Mutations in a nanobody designed against an ABM domain-containing protein

Target, an ABM domain-containing protein from Reichenbachiella (possibly one domain of it): MYRVIWRYRVESERIKDFLKVYDSKGDWVQLFSKSPDYVKTELFCETETNQMFITIDYWTSKEAYQEFYKKHKKEVDLIDALGDNMTSLEERVAELMT

Starting nanobody, numbered sequentially along the chain: EVQLVESGGGLVQPGGSLRLSCAASGYTGIIYRMGWYRQAPGKGREFVAAIYDSGITAYADSVKGRFTISRDNSKNTVYLQMNSLRAEDTAVYYCAARLDPLTATKYWGQGTQVTVSS

Backbone model:
Amino acid sequence: MYRVIWRYRVESERIKDFLKVYDSKGDWVQLFSKSPDYVKTELFCETETNQMFITIDYWTSKEAYQEFYKKHKKEVDLIDALGDNMTSLEERVAELMT
Amino acid sequence: EVQLVESGGGLVQPGGSLRLSCAASGYTGIIYRMGWYRQAPGKGREFVAAIYDSGITAYADSVKGRFTISRDNSKNTVYLQMNSLRAEDTAVYYCAARLDPLTATKYWGQGTQVTVSS
């Protein structure tokens, strides 16, 4: 199981828009669900502020994750661009293998 | 490794224009995303504009219609044309680059000061 952990700081007035794109029914999950190797995404809000969010994306392998991004690059770029207007921080916290 | 050098900052009156440039060196491929962030004193760094290697652009709502981002891949350079400048645009402007969609690593320039004052 391959996991990618992302962290975001979201503008207060854009949180509703962020959730529409990044939650379990959002644009990212809808795109990733085209792959049989995509498992799920979990979304968390940090308890001390309402502006820091973490996603964990689950894939069957790192190779499947990498190949998906190459194959669907245009769609990935479009969704990445939606997030740019909503977030002041975007970082990949970790990659994990189990 | 990758180095980003900003230029074009300065002092300008309200309603004026400036053009920022950011040249990337130390990388031979096409940079996935280049963009601009800004930071006013006592505030956090905020997104301004980005341009992807596909040509897709994104803008903060506060700058839409006034700022235009563009890139010249032959020079690995990104530009920010800033029109109709306001006092609230006063900040240090930072160039940022993300080399690859699979990594989060951002490379940052040292920043260039933009001051909008009468």

All structures and binding outcomes described here were computed, and none was measured experimentally.

Candidate 1. The predicted effect of S54T on binding was strongly negative. In the starting design, Ser54 in the binder's CDR2 hydrogen-bonded to target Asp77. Threonine retains the hydroxyl and adds only a methyl group, yet this candidate could not be placed reliably on the target, leaving the loss unexplained. The starting design was retained.

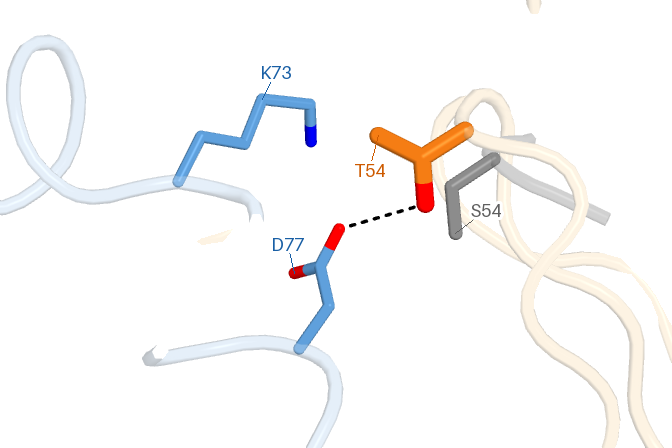
S54T beside target Lys73 and Asp77, with the old side chain in gray, the new one in orange and target residues in blue. Throughout, dashed lines are the polar contacts of just the one model drawn; the description keeps to bonds found in a majority of the models.

Candidate 2. L102S greatly weakened predicted affinity. Leu102 in the binder's CDR3 lay against the target's helical Tyr65, Gln66 and Tyr69, while its backbone hydrogen-bonded to Arg92 on a target strand. No dependable binding mode emerged with serine, which was presumably too small and polar to cover this partly aromatic patch. Leucine was kept.

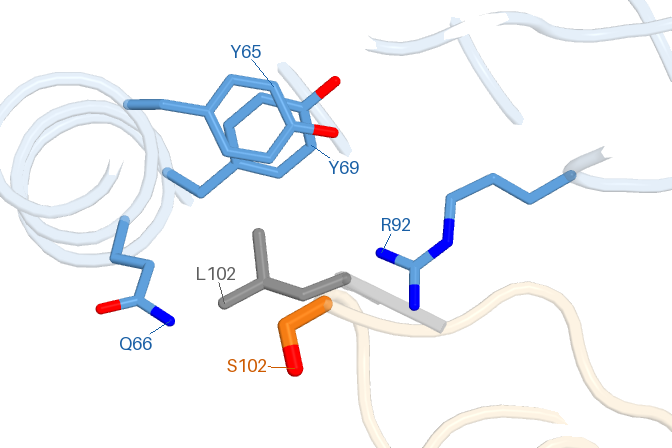
L102S laid onto the earlier design's pose, with target Tyr65, Gln66, Tyr69 and Arg92.

Candidate 3. Predicted binding after L102Y was reduced. The model left the binder's placement uncertain, so no new contacts could be assigned. A rigid ring may have fitted less well than branched leucine against target Tyr65, Gln66 and Tyr69. The starting design remained the best design so far.

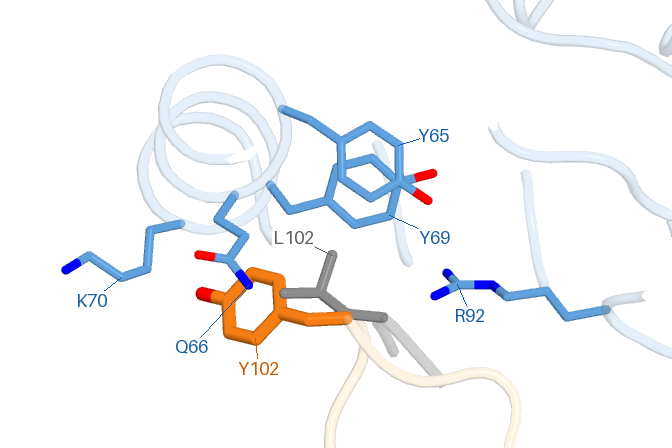
L102Y with target Tyr65, Gln66, Tyr69, Lys70 and Arg92.

Candidate 4. Introducing I56Y was expected to make binding weaker. Ile56 in the binder's CDR2 rested on Asp77 and Leu78 of a target helix. The tyrosine variant yielded no trustworthy model of the complex, possibly because the larger side chain lacked room so near the helix. The mutation was dropped.

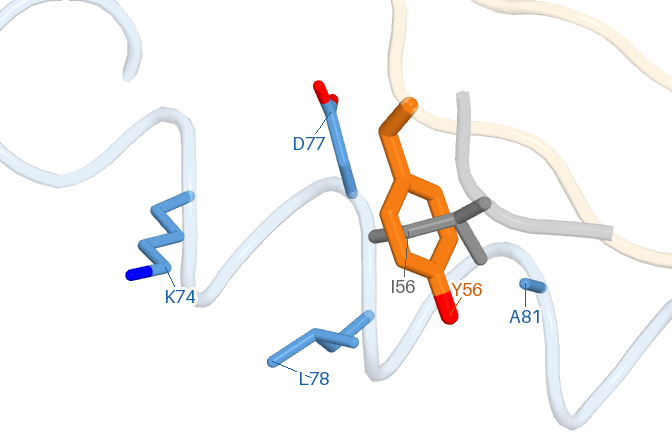
I56Y with target Lys74, Asp77, Leu78 and Ala81.

Candidate 5. In this binder, A58S greatly boosted predicted binding. Ala58 in CDR2 had contacted only target Ala81. Serine preserved that contact and also packed against and hydrogen-bonded to target Asp84, although binder Asp61 lost its hydrogen bond to target Asn85. The gain probably came from offering the carboxylate a donor with very little added bulk. This candidate became the best design so far.

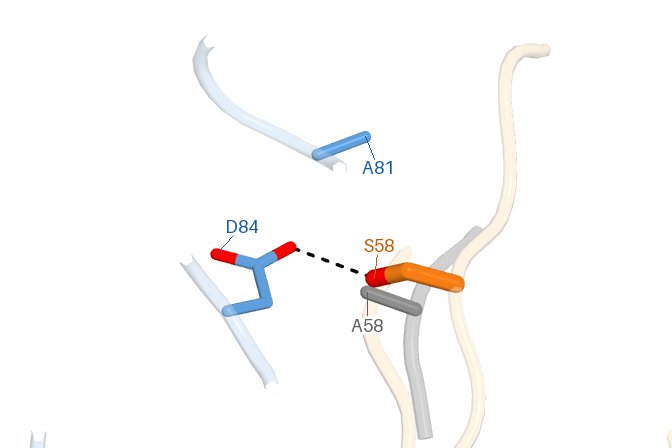
A58S with target Ala81 and Asp84.

Candidate 6. For R33I, the computation pointed to a probable loss of affinity. Arg33 in the binder's CDR1 formed a salt bridge with target Asp84, whereas isoleucine only grazed target Asp80. That aspartate also lost its hydrogen bond to binder Tyr32 and engaged binder Tyr52 through its side chain instead of its backbone, while binder Ser58 no longer touched target Ala81. Removing a positive charge from this acidic region was the likely cause, and arginine was retained.

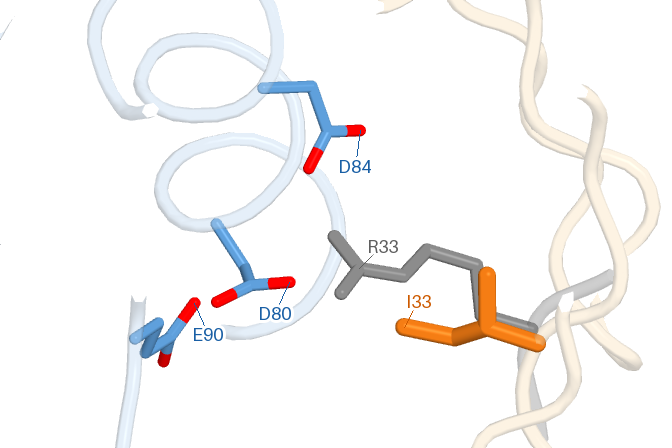
R33I with target Asp80, Asp84 and Glu90.

Candidate 7. The modelled effect of Y59Q on binding was essentially neutral. Tyr59 in the binder's CDR2 hydrogen-bonded to target Asn85 through its backbone, and glutamine did the same. A main-chain contact can survive a change of side chain, which probably explains the tolerance. The mutation was not carried forward.

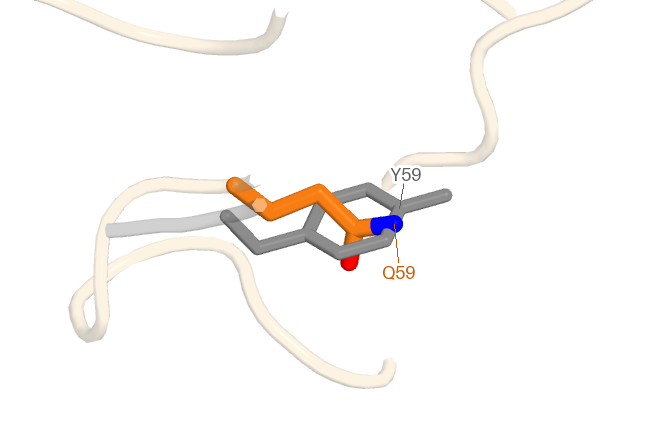
Y59Q, with no target residue close enough to be drawn.

Candidate 8. S54T, now made alongside A58S, improved predicted affinity. Like serine, binder Thr54 hydrogen-bonded to target Asp77, but it also packed against that residue and target Lys73, plausibly through the extra methyl group. The same mutation had scored far below its parent in candidate 1, and the parents differed only at position 58. Ser58 may have steadied the binder enough for the added packing to count, although the contacts did not establish this. Thr54 joined Ser58 in the best design so far.

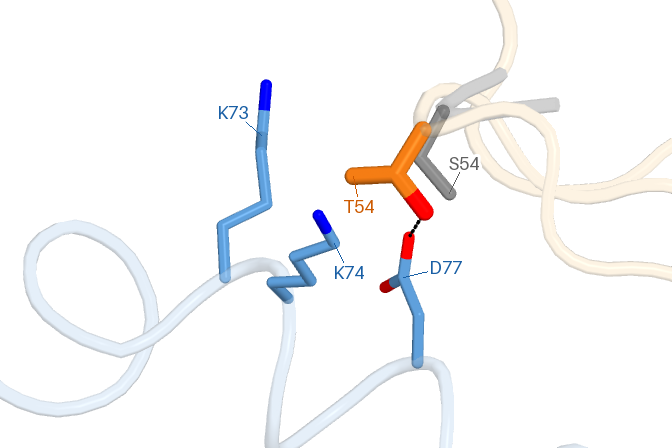
S54T with target Lys73, Lys74 and Asp77.

Candidate 9. Predicted binding after I56V was improved. Although smaller than isoleucine, binder Val56 maintained the packing on target Asp77 and Leu78 and added contact with target Lys74, which binder Thr54 now reached as well. Trimming the side chain may have let CDR2 settle more closely on the helix, consistent with the poorer result for bulky tyrosine. Val56 was carried forward with Thr54 and Ser58.

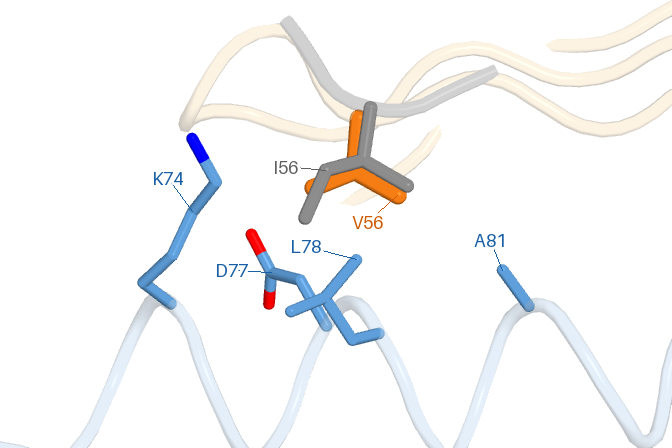
I56V with target Lys74, Asp77, Leu78 and Ala81.

Candidate 10. Adding L102F was expected to make binding much weaker. Phenylalanine reproduced leucine's contacts with target Tyr65, Gln66, Tyr69 and Arg92, so the local contacts did not explain the loss. Elsewhere, the hydrogen bonds from binder Tyr32 to target Asp80 and from the binder's Thr54 backbone to target Asp77 disappeared, and binder Tyr52 switched from the backbone of Asp80 to its side chain. The ring may have shifted the binder slightly. Leucine, which had also outperformed serine and tyrosine, was kept.

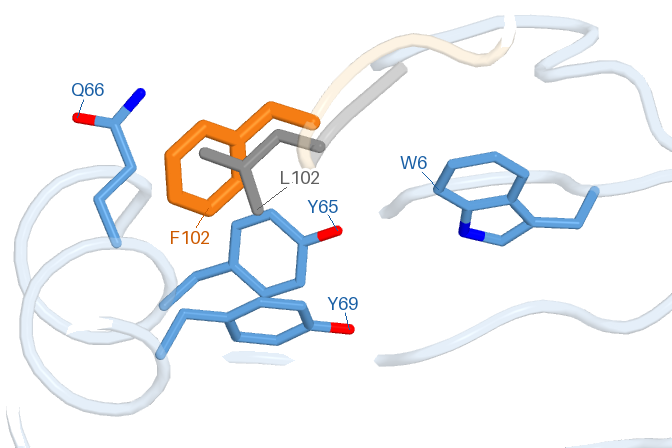
L102F with target Trp6, Tyr65, Gln66 and Tyr69.

Candidate 11. In this binder, the reversion T54S reduced predicted binding. Thr54 packed against target Lys73, Lys74 and Asp77 and hydrogen-bonded to Asp77 through both side chain and backbone. Serine retained only side-chain hydrogen bonding to Asp77. This supported a contribution from the methyl group in designs carrying Ser58, and threonine stayed.

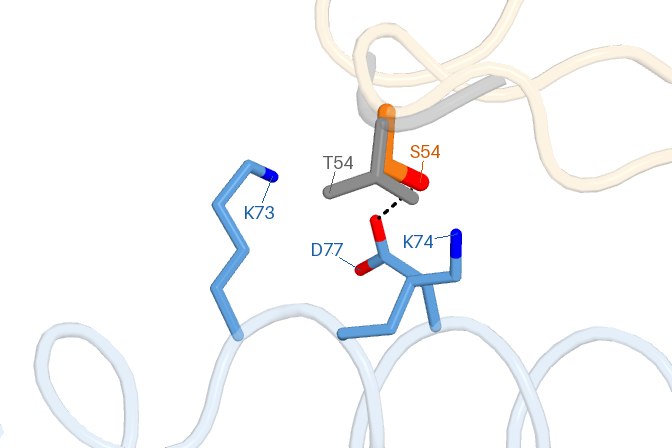
T54S with target Lys73, Lys74 and Asp77.

Candidate 12. For R98K, the model indicated a large loss of affinity. Arg98 in the binder's CDR3 formed salt bridges with both Asp80 on a target helix and Glu90 on a target strand, whereas lysine reached only Glu90. The charge was unchanged, so arginine's longer reach and broad guanidinium group were probably needed to span these carboxylates. The mutation was discarded.

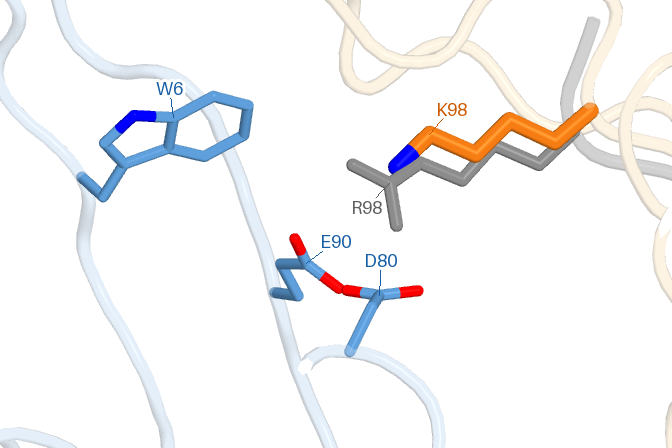
R98K with target Trp6, Asp80 and Glu90.

Candidate 13. The computed effect of S58F on binding was strongly negative. Binder Ser58 sat against target Ala81 and Asp84 and hydrogen-bonded to the latter. With phenylalanine, the model found no convincing arrangement of the complex. The ring cannot donate that hydrogen bond and was probably too large for the site. Serine was retained.

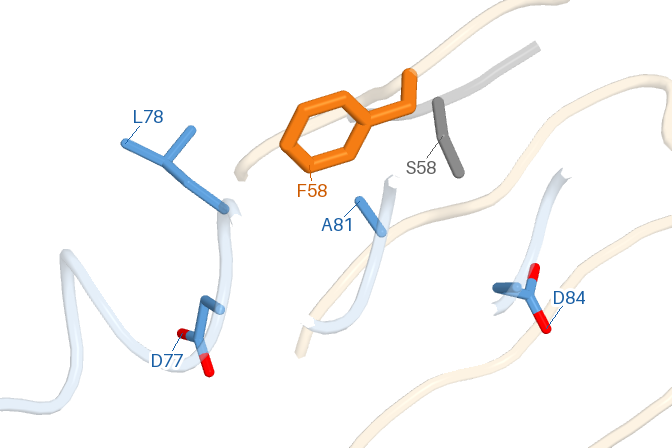
S58F with target Asp77, Leu78, Ala81 and Asp84.

Candidate 14. S58N greatly weakened predicted affinity. Binder Asn58 still touched target Ala81 and hydrogen-bonded to target Asp84, and it gained a hydrogen bond to the Ala81 backbone. However, it no longer packed against Asp84, and binder Tyr52 lost its hydrogen bond to that residue. Binder Tyr32 also released target Asp80, while Tyr52 moved from that residue's backbone to its side chain. The larger donor apparently made its own bonds at its neighbours' expense, and it was not adopted.

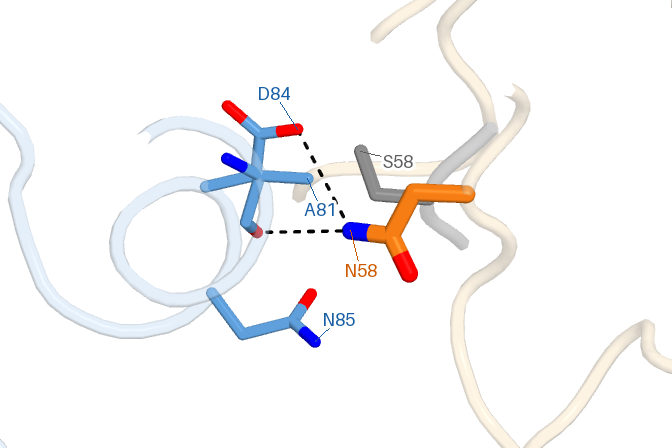
S58N with target Ala81, Asp84 and Asn85.

Candidate 15. Predicted binding after Y52N was sharply reduced. Tyr52 in the binder's CDR2 lay across target Asp77, Asp80 and Ala81, hydrogen-bonding to the backbone of Asp80 and Ala81 and to the Asp84 side chain. The asparagine variant could not be positioned with confidence. A short amide probably could not replace both the ring's packing and the hydroxyl's reach, and tyrosine was kept.

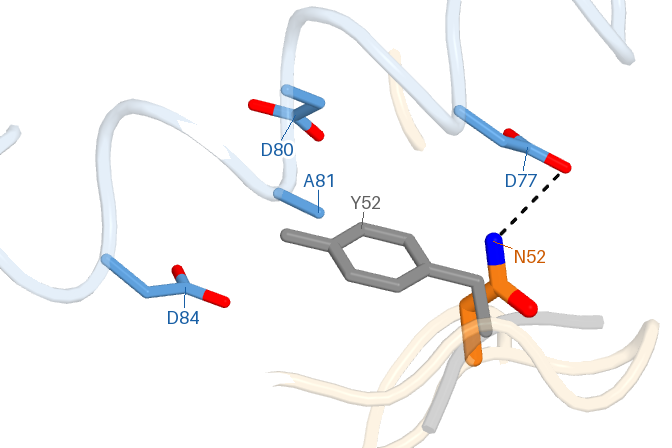
Y52N with target Asp77, Asp80, Ala81 and Asp84.

Candidate 16. Introducing A104E was expected to make binding weaker. Ala104 in the binder's CDR3 lay against Glu90 and Glu91 on a target strand. Glutamate touched Glu91 and Arg92 instead, without forming a salt bridge to the arginine. Its greater size may have prevented the close approach to Glu90, and the acidic neighbours were unlikely to suit its charge. The mutation was dropped.

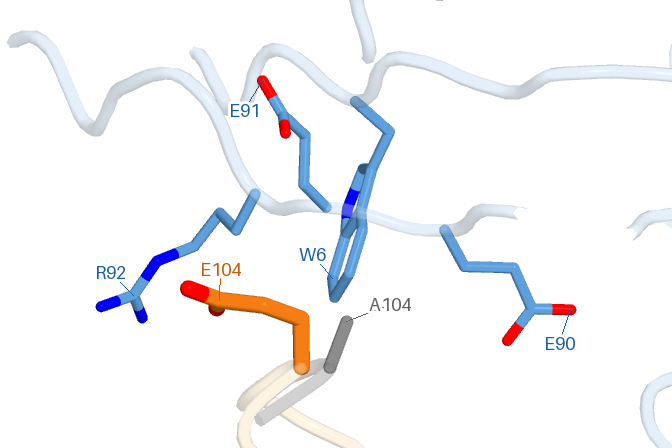
A104E with target Trp6, Glu90, Glu91 and Arg92.

Candidate 17. In this binder, K106L did not appreciably alter predicted binding. Neither lysine nor leucine at this CDR3 position made persistent contact with the target, which probably explains why removing the charge mattered little. The best design so far was unchanged.

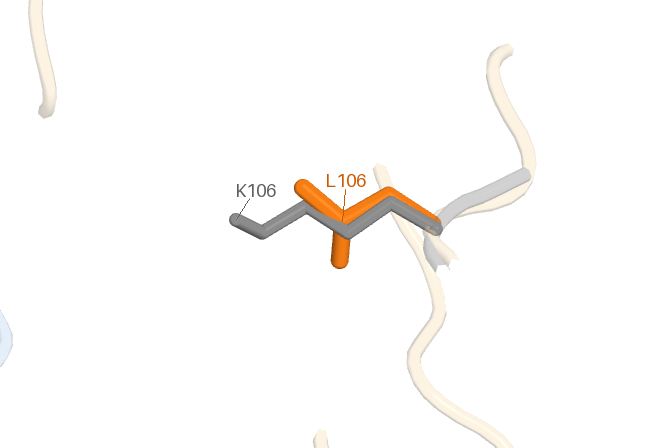
K106L, with no target residue near enough to be shown.

Candidate 18. For A104N, the computation pointed to a large loss of affinity. Binder Asn104 kept alanine's contact with target Glu91 but lost that with Glu90, and a salt bridge gained between binder Asp61 and target Arg14 did not compensate. Because neutral asparagine fared worse than glutamate, size seemed a likelier shared problem than charge, although the contacts did not explain the difference between them. Alanine was retained.

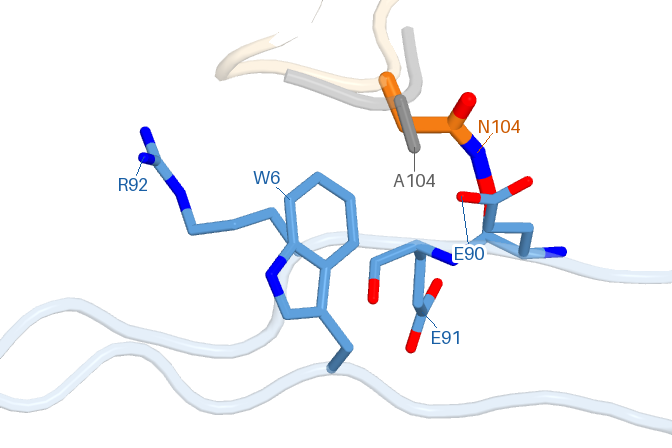
A104N with target Trp6, Glu90, Glu91 and Arg92.

The best design overall was candidate 9, which combined S54T, I56V and A58S. Its interface was modelled with confidence, and its predicted binding was far better than that of the starting design.

Final sequence: EVQLVESGGGLVQPGGSLRLSCAASGYTGIIYRMGWYRQAPGKGREFVAAIYDTGVTSYADSVKGRFTISRDNSKNTVYLQMNSLRAEDTAVYYCAARLDPLTATKYWGQGTQVTVSS

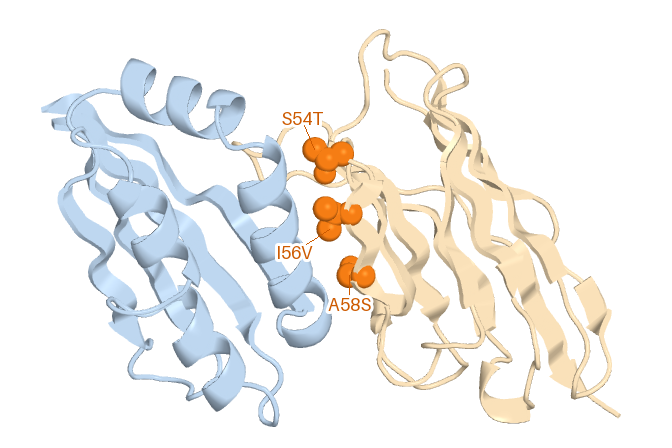
The whole final complex, with the target in pale blue, the binder in pale orange and side chains that differ from the start as orange spheres.

Overall, the predictions favored a binder that met the target's acidic residues with positive charges and hydrogen-bond donors. Binder Arg33 paired with target Asp84, and binder Arg98 linked target Asp80 and Glu90, a role that lysine did not fill. Binder Tyr52 supplied both aromatic packing and hydrogen bonds along the target helix, supported by binder Tyr32 at target Asp77 and Asp80 and by framework Phe47 against target Asp84 and Asn85.

Around these anchors, the predictions favored compact side chains on the binder: serine at 58 to bond with target Asp84, threonine at 54 once Ser58 was present, valine at 56 against target Lys74, Asp77 and Leu78, and alanine at 104 against the target strand. Leucine at 102 best suited the patch formed by target Tyr65, Gln66 and Tyr69, while binder positions 59 and 106 tolerated the substitutions tried. The changes to avoid, according to the predictions, were aromatic rings at 56, 58 or 102, serine at 102, larger polar residues at 58 or 104, and replacement of Arg33, Tyr52 or Arg98.